User: Which surface of the target, a polymerase nucleotidyl transferase domain-containing protein, does this antibody Fv cover?

Target: MITQKQINEVVEVIVSKFKPEKIILFGSYASGTPTEESDLDLLVIKDSDVPSRLQNREVRKVTSGLKIPIDVIVKTKNDFEKYKDIVGTIIYPANKFGRVVYESR

Starting design: VH: QVQLVQSGAEVKKPGASVKVSCKASGYPFIDSVMHWVRQAPGQGLEWMGRIDIYKGRTKYAPRLQDRVTMTRDTSTSTVYMELSSLRSEDTAVYYCARFSMYPNDDYWGQGTTVTVSS VL: DVVMTQSPLSLPVTLGQPASISCKSSQSLEDDIWGNMLHWFQQRPGQSPRRLIYKGSERDSGVPDRFSGSGSGTDFTLKISRVEAEDVGVYYCMQIKHSPTTFGQGTRLEIK

Structure prediction before any mutation:
């Protein structure tokens, strides 16, 4: 099972090295259905001109040393605002049923 | 109102397969995990596995992993459990269920009786 | 697999008297985030299971306050302060900390 200390470490690493606008925890740790096999599911919102695929790779790279099973998806602020109320993407369930674990400011 | 409604009773011969459906309503289906639990006559509850609805990811009980498949159809808010190579000891009531570590998050289907007889 | 051992397996009780059911796990169910990852279910005759207690000690809404759960780690207890006729059924503990999820054998509560 992933611990609260491990969640805090992941969030701190992402914030310090990637400087996102918001991080949303979703999936089984947000819905209260975690198991030993559950990943930590994170939606990271970051304004950037860098393609999302490259941003996803960088976030996975900066968190890999923590030895925590993490499923991270990076989306721009524009994509988050565009899709947050539209069923069909990961953004919708993360916005509606996720838990904000970091927000800048 | 949250409801889990399962398909009707099945009678099967040894070696056949059965596919049980569970239709969910009254809650956000896509942000959920569905469990399957069975109960042989006069016996206790046995966890069979779970499916994460959004991702379609499954985890099965090791005893059953070679014979069980769980799927979902988000367009109809329905999950399916298929058990293959049926044996007489698979005779049971099969439940779909949603429960979590949160208060009041406990919902069970009505159960589907599967009888395997030769 | 984590073994969940209930005792007694059969529990005849006089109406209005207390009842107590023990559940012991072969491994600790305590989790850093979630506390004790153990639930108690009631199954009345001919019905689907219904959760009474989550996280070892927390009562769901609509569950009568005569039901209480206690314990931690490996040792858990479900208590009914005054048994009523509607309490007849089988009671299960279930752990969800370790894979696979496992249930106790069940305790059949009957009115004598």

Expert: It covers the target's stretch from Y29 to D39, mostly loop, along with the N-terminus, the acidic D41 and D71, and a helical patch around I90, P93 and F97. Numbering is sequential along each chain, and antibody residues are marked heavy or light. The structures, and each verdict on whether binding rises, falls or holds, are computed rather than measured.

User: What do heavy S100H and Y102S do in the first round?

Expert: Heavy S100 rests against target G32, while heavy Y102 touches S31 and G32 and hydrogen-bonds to the A30 backbone. The pair is predicted to be very harmful. No reliable binding pose emerges, so crowding by histidine and loss of the tyrosine's contacts are only possible explanations.

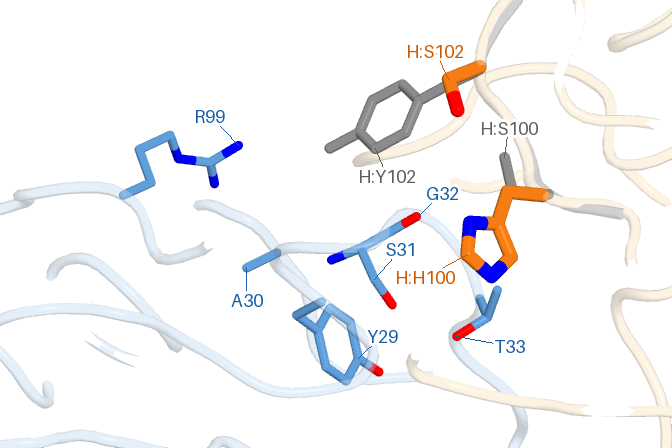
Heavy S100H and Y102S are laid onto the earlier pose, with old side chains gray, new ones orange and target residues, including A30, S31 and G32, blue. The close-ups each come from a single predicted structure, whose polar contacts are dashed; the description keeps to bonds found in a majority of the models.

User: What about heavy V33T with light I33Y?

Expert: The valine contacts target T33, and the isoleucine lies against target T3 and Q4. This variant is expected to be a much weaker binder than the start. It cannot be placed confidently, and either substitution could be responsible.

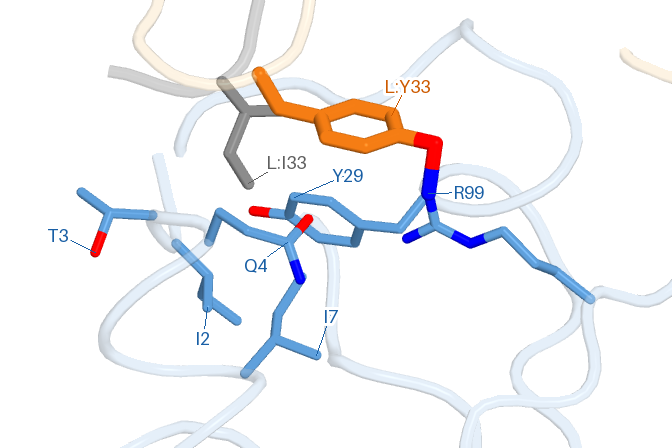
Light I33Y is shown near target T3, Q4, I7 and Y29.

User: And light I96L with light S99T?

Expert: Light I96 grazes target P34, and light S99 hydrogen-bonds to target E37 and, through its backbone, E36. The modelled interface improves, making this the best design so far. Light L96 has no stable contact, but T99 keeps both bonds and adds packing and another bond to E36. Heavy V33, Y54 and R98 gain contacts, while heavy D31 leaves target F97 and heavy K59 loses its salt bridge. Threonine's fit may explain the gain, though it is not tested alone.

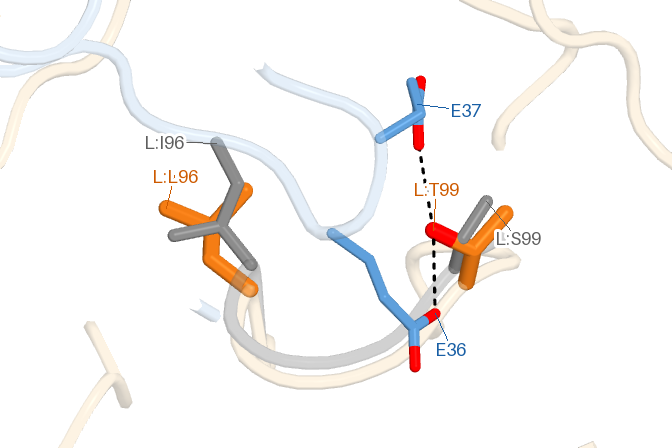
Light I96L and S99T appear with target E36 and E37.

User: On that design, how does heavy S100Y fare?

Expert: The serine sits against target G32, and this substitution is computed to be strongly unfavorable. There is no trustworthy pose, but a ring probably lacks room so close to the target's backbone.

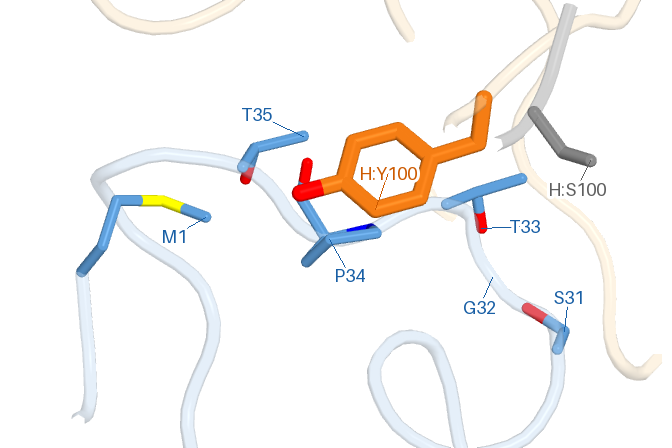
Heavy S100Y is overlaid on the earlier pose beside target S31 through T35.

User: What happens with heavy R57K and light W34L?

Expert: The arginine forms a salt bridge with target D39 and bonds to the E37 backbone; the tryptophan covers target Y29, G32 and P34. A far weaker binder is expected. Its placement is uncertain, though shorter side chains might fail to reach either site.

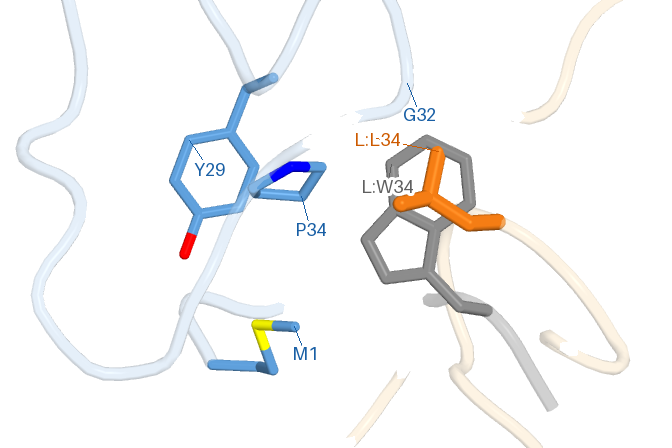
Light W34L is drawn with target M1, Y29, G32 and P34.

User: How about heavy D31L?

Expert: In the best design so far, this aspartate touches target G27, and its backbone bonds to S31. The substitution is predicted to be helpful and is carried forward. Leucine keeps that bond, adds a backbone-to-backbone bond with target S28 and reaches P93 and F97, although light T99 loses its bond to E37. This nonpolar patch likely suits a hydrocarbon better than a charge.

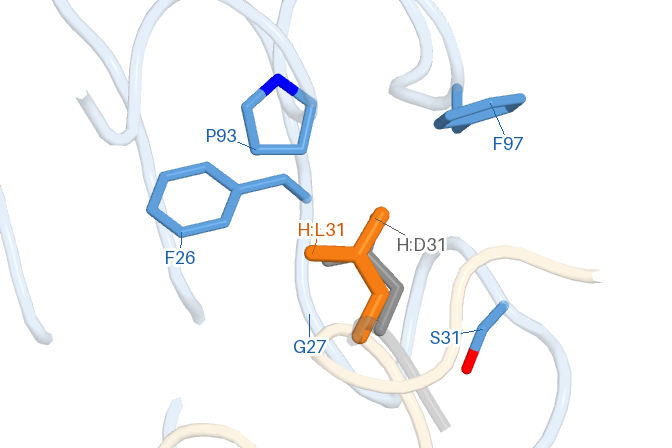
Heavy D31L is shown among target F26, G27, S31, P93 and F97.

User: What comes of heavy P28V and F99Y?

Expert: The proline leans on target F97, and the phenylalanine only brushes target T33. Here the modelled interface deteriorates. Both replacements keep those contacts, but heavy L31 loses target F97 and heavy V33 loosens its hold on target T33 and T35, suggesting a shift in their loop.

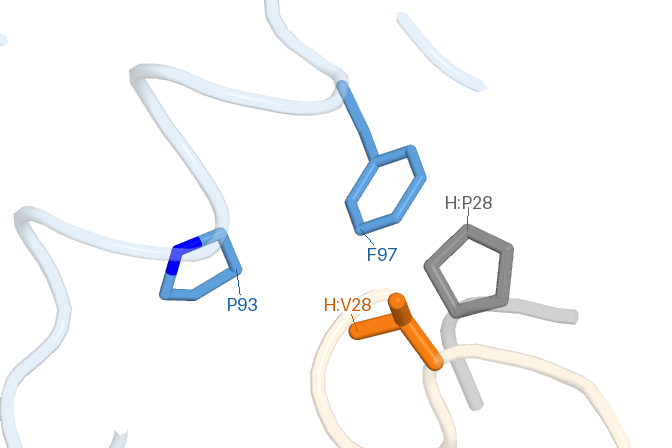
Heavy P28V appears beside target P93 and F97.

User: And heavy Y102N with light T99S?

Expert: The tyrosine lies along target A30 to G32, bonding to the A30 backbone, and the threonine bonds to target E36. Together the substitutions are computed to be unfavorable. Asparagine makes only a bond to the target's S31 backbone, while serine engages E36 and E37. Lost packing, here and at heavy V33 and K55, may outweigh those bonds.

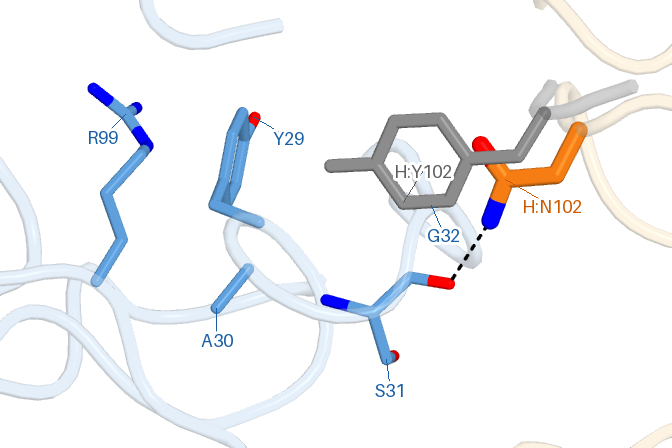
Heavy Y102N is drawn near target Y29 through G32.

User: What do heavy K59F and light T99I do?

Expert: The lysine touches target E37, and the threonine bonds to E36 through both backbone and side chain. This round is predicted to be harmful. Phenylalanine still touches E37; isoleucine meets target T35 but keeps only the backbone bond to E36. Despite gains elsewhere, losing the hydroxyl and the bonds from heavy L31 to target S31 and heavy V33 to target T33 may be costly.

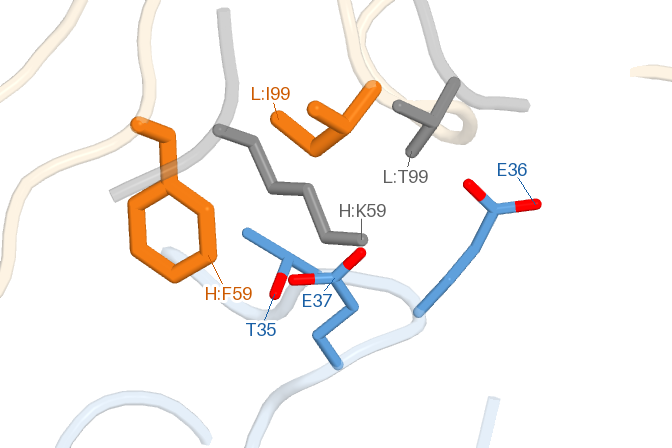
Heavy K59F and light T99I appear with target T35, E36 and E37.

User: What about heavy L31F with heavy Y102L?

Expert: Heavy L31 rests on target P93 and F97, and heavy Y102 on target A30 to G32. The variant is expected to be a stronger binder and becomes the best design so far. Heavy F31 retains the backbone bonds and nestles against target F26, G27, I90, P93, A94 and F97. Heavy L102 touches only G32, while heavy R98 gains contact with target T33 and heavy S100 bonds to the G32 backbone. Fuller coverage of the nonpolar patch is a plausible cause, but neither substitution is isolated.

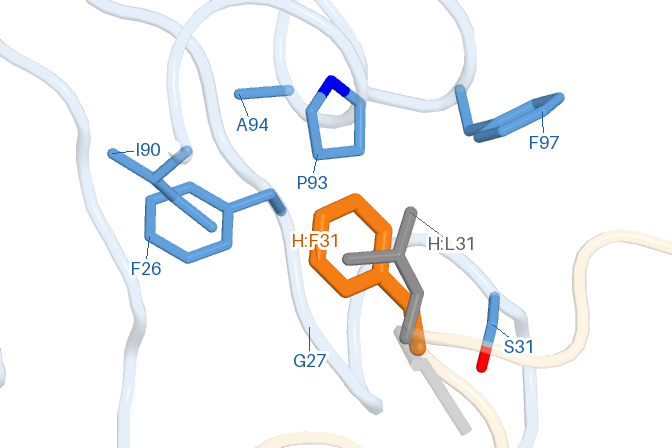
Heavy L31F is shown among target F26, I90, P93, A94 and F97.

User: How do heavy S100L and light D31E fare?

Expert: The serine bonds to the target's G32 backbone, and the aspartate touches target M1. The modelled interface deteriorates. Glutamate keeps M1, but leucine merely touches G32, and heavy R98 loses its bond to target S31. The missing hydrogen bonds may be the reason.

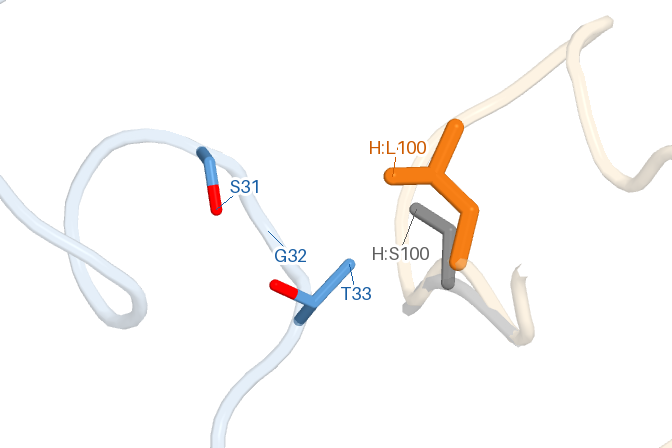
Heavy S100L appears beside target S31, G32 and T33.

User: And heavy F99V with light D32Y?

Expert: The phenylalanine skims target G32 and T33; the aspartate touches target T3 and bonds to the Q4 backbone. The combination is computed to be highly unfavorable. Valine grazes T33, tyrosine keeps T3 without the Q4 bond, and heavy R98, S100 and M101 lose contacts. Aspartate may suit the exposed backbone at the start of that helix, while valine may support its own loop poorly.

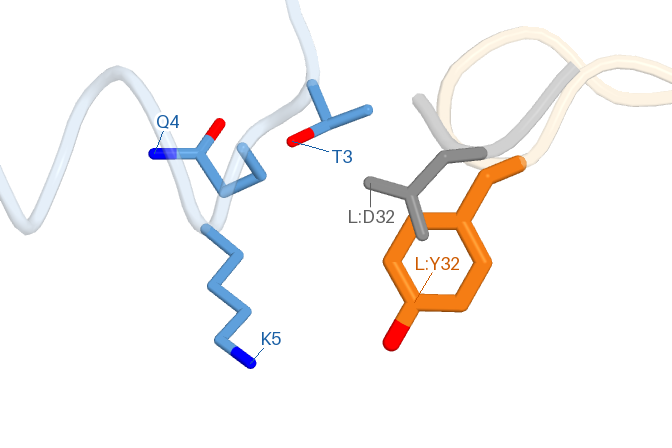
Light D32Y is drawn with target T3, Q4 and K5.

User: What happens with heavy V33Y and R50H?

Expert: Both original residues touch target T35; the valine also holds target T33, and the arginine pairs with E37. The change is predicted to be harmless but no better, so it is not kept. Tyrosine adds contact with target S28 and a bond to T35, while histidine keeps T35 without the salt bridge. Gains and losses seem to cancel.

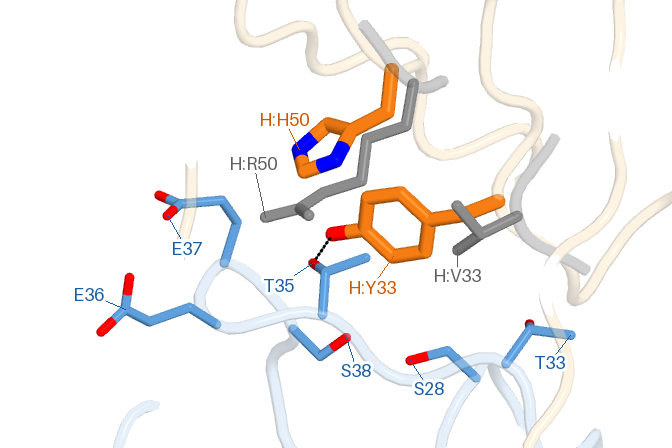
Heavy V33Y and R50H appear near target S28, T33, T35 and E37.

User: What does heavy F99L do?

Expert: The ring makes only glancing contact with target G32 and T33. Predicted binding is about the same, and phenylalanine stays. Leucine still brushes T33, though light D31 loses target M1. The ring itself appears dispensable.

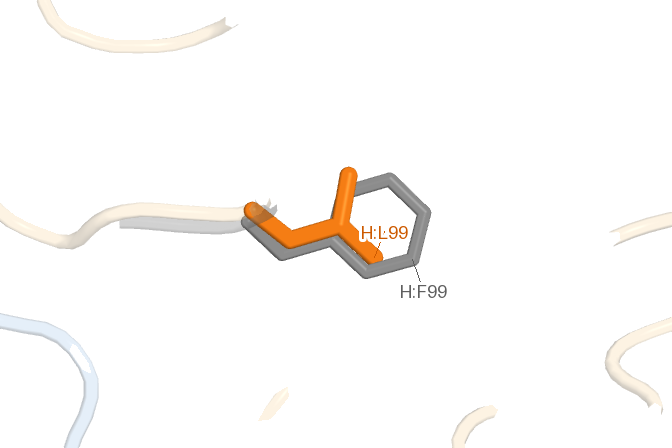
Heavy F99L is shown with no target residue close enough to draw.

User: And heavy S32D with heavy R57S?

Expert: The serine scarcely meets target S31 and T33, whereas the arginine grips E37 and D39. A weaker binder is expected. Heavy D32 remains marginal, and heavy S57 makes no lasting contact. Removing a positive charge and adding a negative one probably suits this acidic loop poorly.

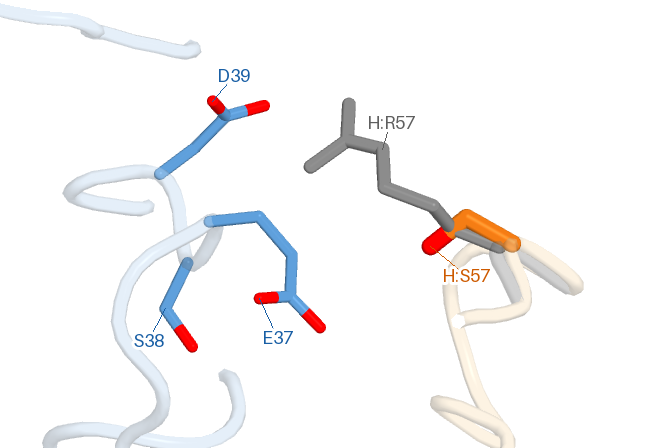
Heavy R57S is drawn beside target E37, S38 and D39.

User: Which design is best overall?

Expert: The one carrying heavy D31F and Y102L with light I96L and S99T. Its interface is confidently modelled, and it is expected to be a much stronger binder than the start.

Final design: VH: QVQLVQSGAEVKKPGASVKVSCKASGYPFIFSVMHWVRQAPGQGLEWMGRIDIYKGRTKYAPRLQDRVTMTRDTSTSTVYMELSSLRSEDTAVYYCARFSMLPNDDYWGQGTTVTVSS VL: DVVMTQSPLSLPVTLGQPASISCKSSQSLEDDIWGNMLHWFQQRPGQSPRRLIYKGSERDSGVPDRFSGSGSGTDFTLKISRVEAEDVGVYYCMQLKHTPTTFGQGTRLEIK

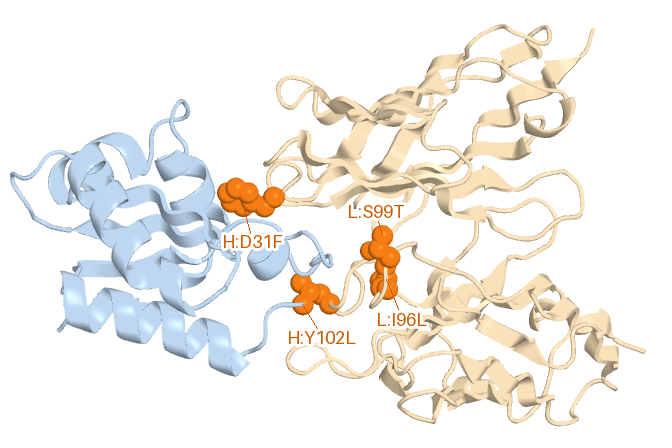
The whole complex shows the target in pale blue and the binder in pale orange, with side chains that differ from the start as orange spheres.

User: What does this target want from a binder?

Expert: The predictions favor a large nonpolar side chain at heavy 31, facing target F26, I90, P93 and F97; leucine helps on its own, and phenylalanine features in the best design. They favor basic residues at heavy 55 and 57 opposite target E37, D39, D41 and D71, a small hydrogen-bonding serine at heavy 100 against G32, and threonine at light 99 beside E36. Light D32, I33 and W34 cover the target's N-terminal region and Y29, while heavy 99 and 102 can accept leucine.

The clearest thing to avoid is bulk at heavy 100. Shortening heavy R57 or light W34, or putting tyrosine at light 32 or 33, also looks risky, although those predictions come only from paired substitutions.